Reshaping a minibinder against a fucose-specific lectin

The target was a fucose-specific lectin from Pleosporales, possibly one domain of it: MKFTLPLLLTGLLTSLTTAIALPRGSSSAAIQIPGKSELRVYYQNGQNFIFEANVGPPTSAPSATRNIFTGVTRTNTPLAAVTWLETDPANPEIRVYYVTPRNTLAELAFIKGQWKVGADIGFAVQPDSDALYALRVGTTIIVGYSNADGNLAEAYYSTGTPVWQTYTL

The starting design was this minibinder: QYELSPEEEQRELEANARNWLELAKENGLDAEDLAEDLDEMAEGPANRAETGLPEQRAGLRRSARYYRKLADVLRRFVREDRRQ

Predicted structure:
Amino acid sequence: MKFTLPLLLTGLLTSLTTAIALPRGSSSAAIQIPGKSELRVYYQNGQNFIFEANVGPPTSAPSATRNIFTGVTRTNTPLAAVTWLETDPANPEIRVYYVTPRNTLAELAFIKGQWKVGADIGFAVQPDSDALYALRVGTTIIVGYSNADGNLAEAYYSTGTPVWQTYTL
Amino acid sequence: QYELSPEEEQRELEANARNWLELAKENGLDAEDLAEDLDEMAEGPANRAETGLPEQRAGLRRSARYYRKLADVLRRFVREDRRQ
Repeated sequence: MKFTLPLLLTGLLTSLTTAIALPRGSSSAAIQIPGKSELRVYYQNGQNFIFEANVGPPTSAPSATRNIFTGVTRTNTPLAAVTWLETDPANPEIRVYYVTPRNTLAELAFIKGQWKVGADIGFAVQPDSDALYALRVGTTIIVGYSNADGNLAEAYYSTGTPVWQTYTL
Repeated sequence: QYELSPEEEQRELEANARNWLELAKENGLDAEDLAEDLDEMAEGPANRAETGLPEQRAGLRRSARYYRKLADVLRRFVREDRRQ
């Protein structure tokens, strides 16, 4: 299987003195790097790519921004993110959840220092919904969303059961 | 409700393909290689649809089809761009 090598590393923007302009109606999500006064902020740009901004201590200007997504998102997709430490404290695990243009739930994953296109989870999301949240409880990832019927649902993934499942709250 | 009209879908595909073409130009990438990457991105969802839960299957198949359609539109835009 072959991917264009620079795709995961392309789009790094070096303009660190310019404010980050967001499209009207776009979403953002953020995580704190575990154990540090550092943030990662996720947002959608005008081309529907997902970017990551590296923010140091609170009130700092971003030190870097980069395009981390090589798939396709719904215009004005909601975003949610979760992070935790596994065995490498230098490389936290990060998951960013979004909605595809076909209204399915999907995931980007940062694993061992590298962004990967994670799982297209595939559960149907109510068209035009902005409802999305993500938590890690123990070793289970939970992603809340509005399902095709317009009801709050949660997709979940546990280490012991390596497939996404869903239930309506 | 998760299905677009053919016209809505085509507009969306073309807008996204244009964004991917611009990405290739900004980063010095071969857009034909990006189109192949999109086809390869469809393989995961397509394979998982065969072995996944019933409630995942339709969504995974929609995603796989969308990536393939997007790759086709991108290839068309690359051909049109090269004629200029």

Every structure and outcome here reflects a computer prediction of the interface, and none was measured at the bench.

The first mutant combined L53P and R62S. The binder's loop residue Leu53 had rested on the target's Gln165, while Arg62, in helix 3, lay against the target's Arg102 and hydrogen-bonded to its backbone. The mutant scored far below the starting design, its parent. It could not be placed reliably on the target. Serine probably lacked arginine's reach, though proline might also have strained the loop.

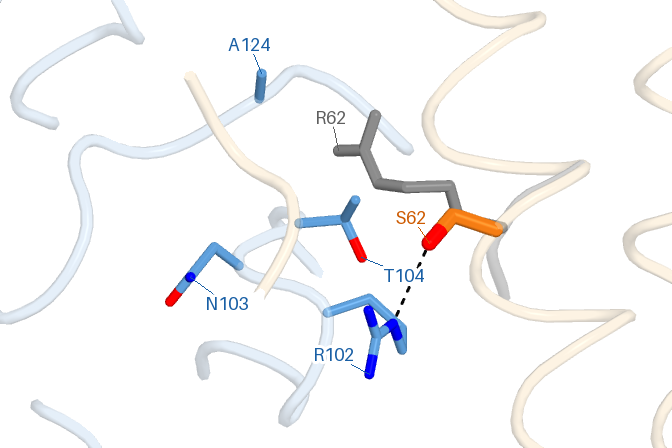
R62S beside target Arg102, Asn103 and Thr104, with the old side chain gray, the new one orange and target residues blue. Each close-up shows one of several predicted models, with close polar atoms joined by dashes; a bond that most other predictions lack is treated as absent in the text.

L53N again replaced that leucine, this time with G59Q in helix 3, where glycine had grazed the lectin's Thr104 and Gly122. The pair was computed to be strongly unfavorable. No dependable pose emerged; glutamine may have crowded a tight spot, or the leucine may have been missed.

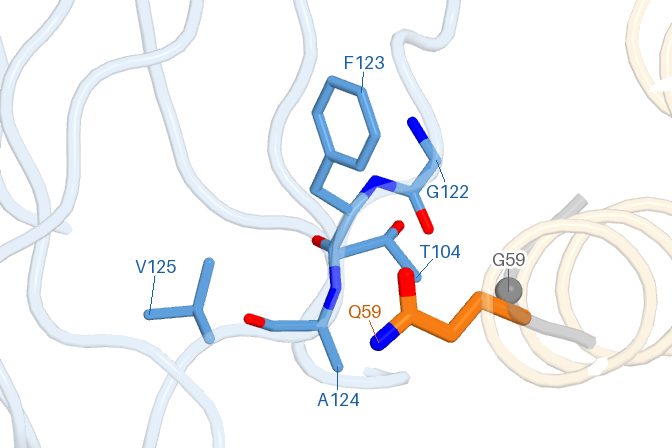
G59Q overlaid on the parent's pose, near target Thr104 and Gly122.

In helix 1 came N19H and L23M. Asn19 had hydrogen-bonded to the backbone of the target's Gln47, and both old residues touched its Phe49. This was a much poorer predicted binder. Its placement was uncertain, leaving no contacts to explain why.

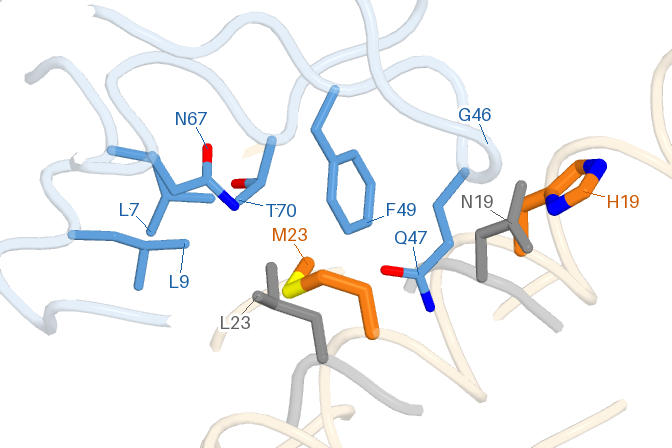
N19H and L23M near target Gln47 and Phe49.

L29M changed a loop residue with no lasting target contact, and L34N a helix 2 leucine that leaned on the lectin's Thr4. Together they were expected to hurt. The pose was unresolved, but polar asparagine may have suited a nonpolar position badly.

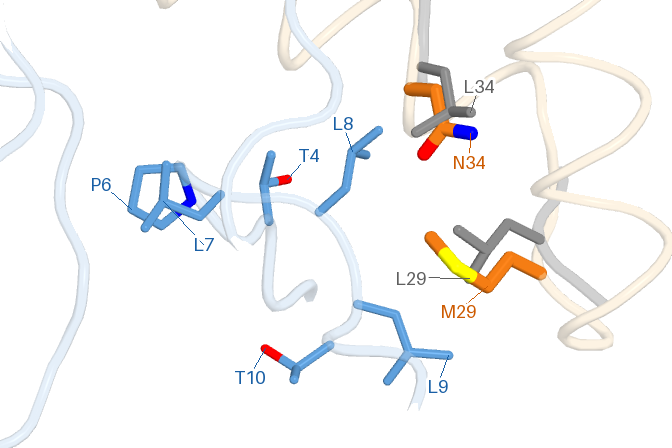
L29M and L34N near target Thr4 and Leu7.

N16S and E40D shortened side chains in helices 1 and 2. Asn16 had only brushed the target's Asn48, Val72 and Pro101, and Glu40 its N-terminus. The mutant scored well below the parent. It had no trustworthy pose, and such faint original contacts did not explain the drop.

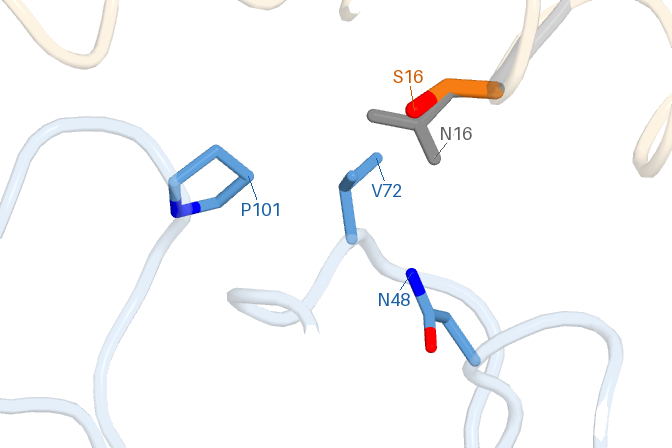
N16S overlaid on the parent's pose, by target Asn48, Val72 and Pro101.

Next were E12F, R62T and S63N. Glu12 had formed a salt bridge with the lectin's Arg102, which Arg62 also held, and Ser63 had hydrogen-bonded to its Thr104 and Asp120. The set was computed to be highly unfavorable. No convincing complex formed, perhaps because several polar anchors were disturbed at once.

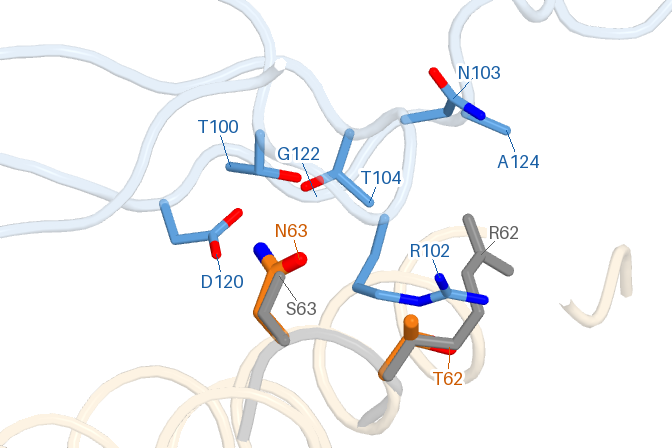
R62T and S63N overlaid on the parent's pose, near target Arg102, Thr104 and Asp120.

W20F and L34F introduced phenylalanines where tryptophan had covered the target's Phe49 and Val72, and leucine had met its Thr4. The result was a far better predicted binder and became the parent. Phe20 kept the tryptophan's partners and added the lectin's Thr70 and Gly71, while Phe34 also settled on Thr70. The smaller ring at position 20 may have fitted this loop more closely, though neither substitution was tested alone.

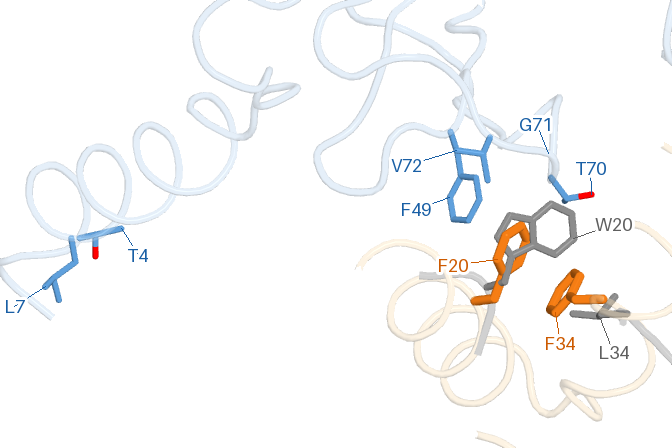
W20F and L34F around target Phe49, Thr70, Gly71 and Val72.

N19S, L23V and M41Y followed. Asn19 had bonded to the backbone of the lectin's Gln47, Leu23 had touched its Phe49, and Met41, in helix 2, its Phe69 and Gly71. The mutant fell far below the parent in score. Ser19 lost the hydrogen bond, Val23 traded Phe49 for Gln47, and Tyr41 lay on the target's Phe69 and Val117. The shortened helix 1 residues probably covered their patch less well.

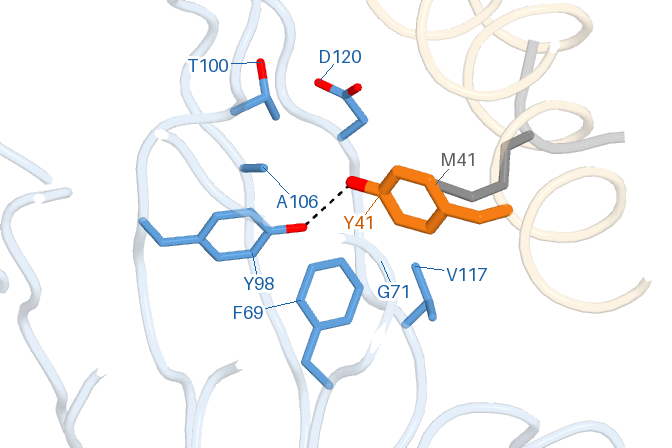
M41Y near target Phe69, Gly71 and Val117.

L60D and L70N altered helix 3 leucines, the first lying on the target's Asp120 and Gly122, the second on its Val72. They were expected to hurt badly. The pose became unreliable. Plausibly, aspartate was repelled by Asp120, and asparagine made a poor partner for valine.

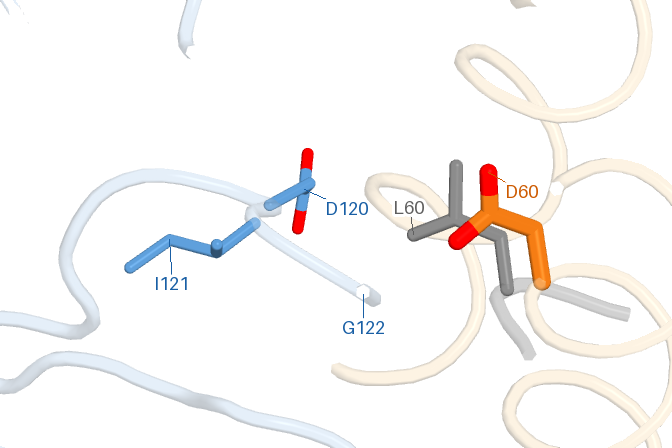
L60D overlaid on the parent's pose, beside target Asp120, Ile121 and Gly122.

L23Y enlarged the residue on the lectin's Phe49, while L60A trimmed the one on its Asp120 and Gly122. This mutant scored above the parent, and both substitutions were kept. Tyr23 retained Phe49 and hydrogen-bonded to the target's Asn67, suggesting that a ring with a polar tip suited these strands. Ala60 made no persistent contact, so leucine there was evidently dispensable.

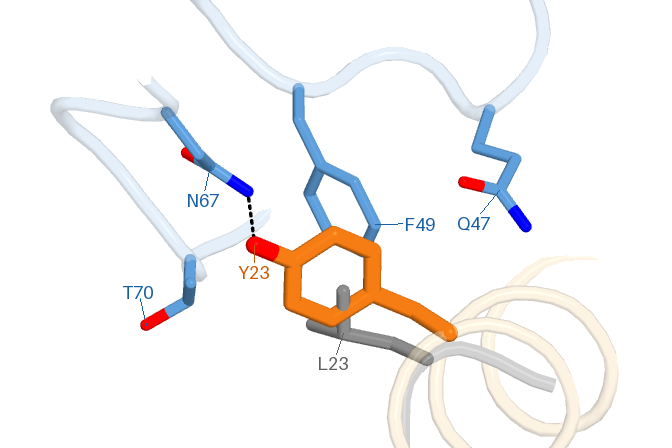
L23Y with target Phe49 and Asn67.

Helix 2 then received M41I, P45Y and R48E. Met41 had touched the target's Phe69, Gly71 and Val117; Pro45 sat on its Asp120, and Arg48 bonded to that residue's backbone. The combination was computed to be very unfavorable. The binder shifted, Ile41 kept only Val117, and Tyr45 met Val117 and Asp120. Glu48 brought a negative charge next to Asp120, a likely source of repulsion.

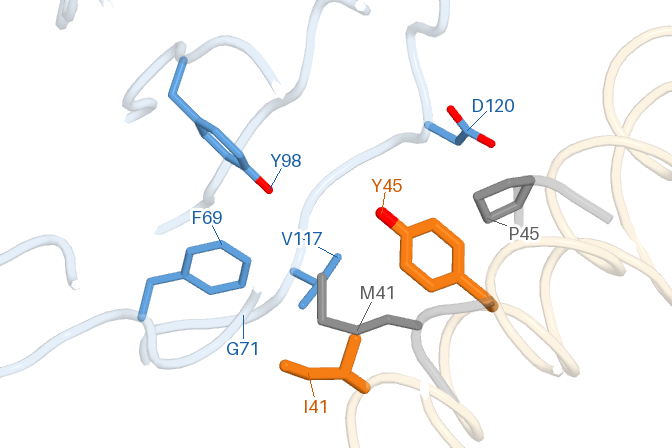
M41I and P45Y near target Phe69, Val117 and Asp120.

P45Y returned with D37N and S63T. Besides the proline on the lectin's Asp120, these replaced an aspartate skimming its Thr70 and a serine bonded to its Thr104. The trio was expected to help, and gave the new parent. Asn37 hydrogen-bonded to Thr70's side chain and backbone, perhaps because an amide can donate bonds that aspartate cannot. Thr63 held Thr104 and added packing on the target's Thr100. Tyr45 lay on Asp120, so tyrosine alone had probably not caused the previous loss.

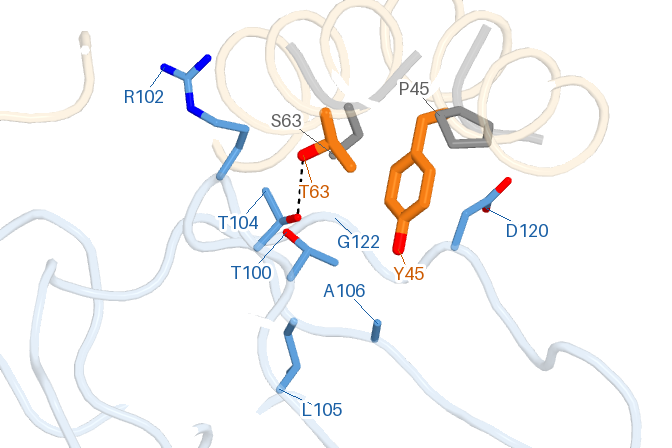
P45Y and S63T near target Thr100, Thr104 and Asp120.

Y45L, R48N and A60S changed the tyrosine on the target's Asp120, the arginine now salt-bridged to it, and an alanine just reaching its Thr104 and Gly122. A poorer predicted binder resulted. Leu45 still touched Asp120 and Ser60 hydrogen-bonded to it, but Asn48 hardly reached it. The new bond apparently did not offset the losses, which included the salt bridge.

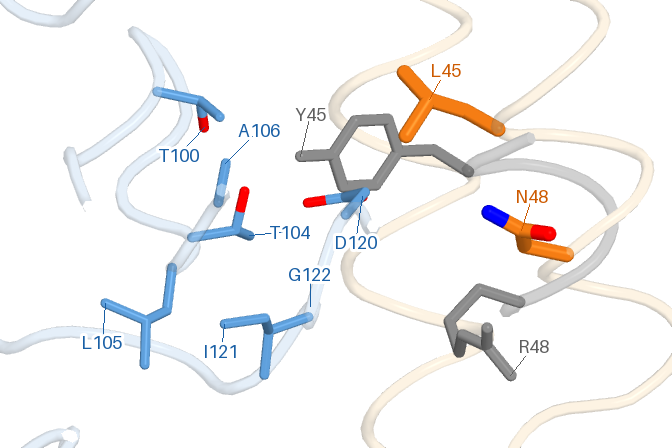
Y45L and R48N around target Asp120.

E9Q neutralized a helix 1 glutamate paired with the lectin's Arg102, and Y66G removed a helix 3 ring lying across its Pro101 and Arg102. The mutant scored far below the parent. No clear pose remained. Both substitutions probably loosened the hold on that loop, and glycine may also have destabilized the helix.

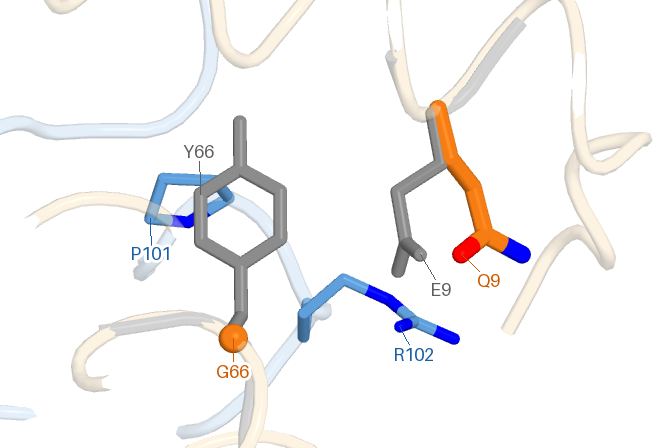
E9Q and Y66G overlaid on the parent's pose, by target Pro101 and Arg102.

Q56K and Y67S both fell in helix 3. Gln56 had bonded to the backbone of the target's Ile121; Tyr67 had bonded to that of its Val72 and touched its Pro101. They were computed to be sharply unfavorable. Lys56 preserved its backbone bond, whereas Ser67 lost touch with the target, making the missing tyrosine the likelier cause.

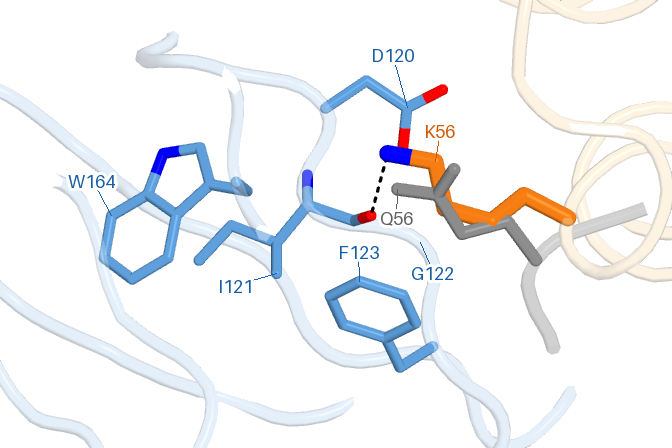
Q56K beside target Ile121, Gly122 and Phe123.

Y2L and Y45A each replaced a tyrosine. Tyr2, in the binder's N-terminal tail, had nestled among the lectin's Asn103, Ala124, Pro127 and Ala148, hydrogen-bonding to its Arg102 and Val125; Tyr45 covered its Asp120. The pair was expected to hurt. Leu2 retained only Pro127 and Ala45 scarcely met Asp120, so the smaller side chains seemed to leave useful surface uncovered.

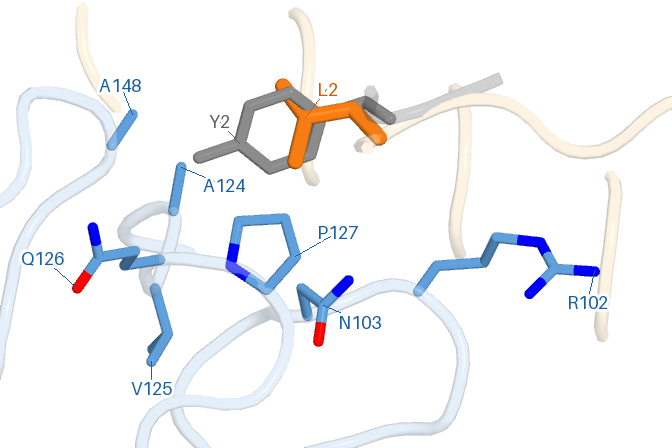
Y2L near target Ala124, Val125 and Pro127.

Then came E12K, F20I and E55L. Glu12 had grazed the target's Pro101, Phe20 spanned its Phe49 and Thr70 to Val72, and Glu55, in helix 3, touched its Phe123 and Thr166. The mutant scored below the parent. Lys12 made no stable contact, Leu55 lost Thr166, and Ile20 lost Thr70 and Gly71. Like tryptophan, isoleucine seemed to fit that loop less fully than phenylalanine.

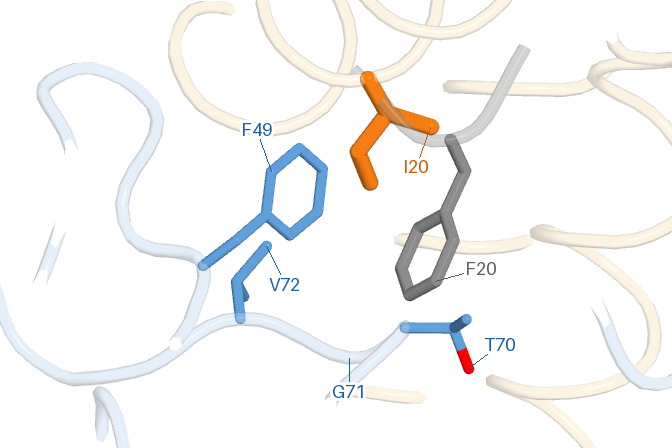
F20I with target Phe49, Thr70, Gly71 and Val72.

Q1M, R48Q and R65V replaced a terminal glutamine brushing the lectin's Pro127, the arginine paired with its Asp120, and a helix 3 arginine close to its like-charged Arg102. This was a poorer predicted binder. Met1 and Val65 stayed clear of the target, and Gln48 kept the backbone bond without the salt bridge. Relieving a possible repulsion apparently did not compensate for that loss and for hydrogen bonds lost at the binder's Tyr2 and Asn37.

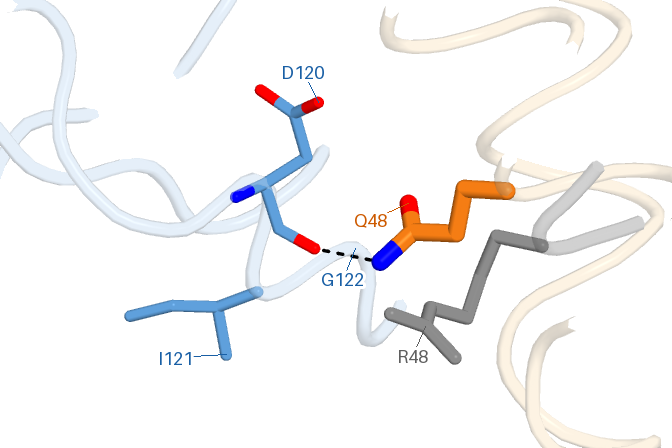
R48Q beside target Asp120, Ile121 and Gly122.

The best design therefore carried W20F, L23Y, L34F, D37N, P45Y, L60A and S63T, and scored far above the start, with a confidently predicted interface: QYELSPEEEQRELEANARNFLEYAKENGLDAEDFAENLDEMAEGYANRAETGLPEQRAGARRTARYYRKLADVLRRFVREDRRQ

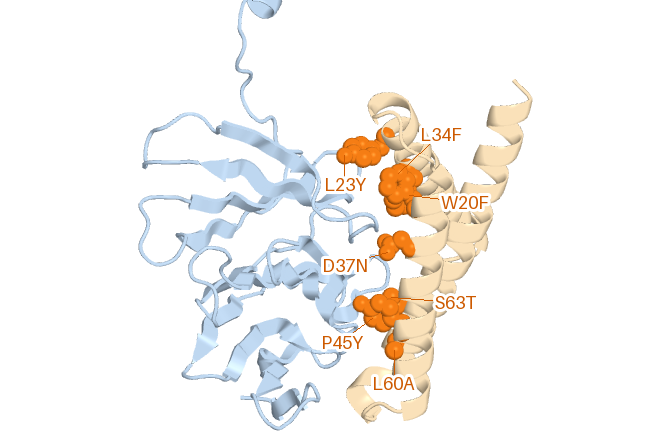
The final complex, with the target pale blue, the binder pale orange and the substituted side chains as orange spheres.

Because substitutions always came in groups, the lessons for single positions remained inferences. Over the target's Phe49 and Thr70 to Val72 loop, the predictions favored aromatic rings: the binder's Phe20, Phe34 and Tyr23, with Asn37 supplying hydrogen bonds and Leu70 nonpolar cover. Around the target's Asp120, they favored a positive Arg48, a broad Tyr45, a small uncharged residue at position 60, and Thr63 bonded to the lectin's nearby Thr104. At its Pro101 and Arg102, they favored keeping the binder's Glu9, Arg62, Tyr66 and Tyr67, with Tyr2 reaching toward the target's Val125. They disfavored acidic side chains at binder positions 48 and 60, polar replacements for its nonpolar contacts, and shrinking the tyrosines that lay across the lectin's loops.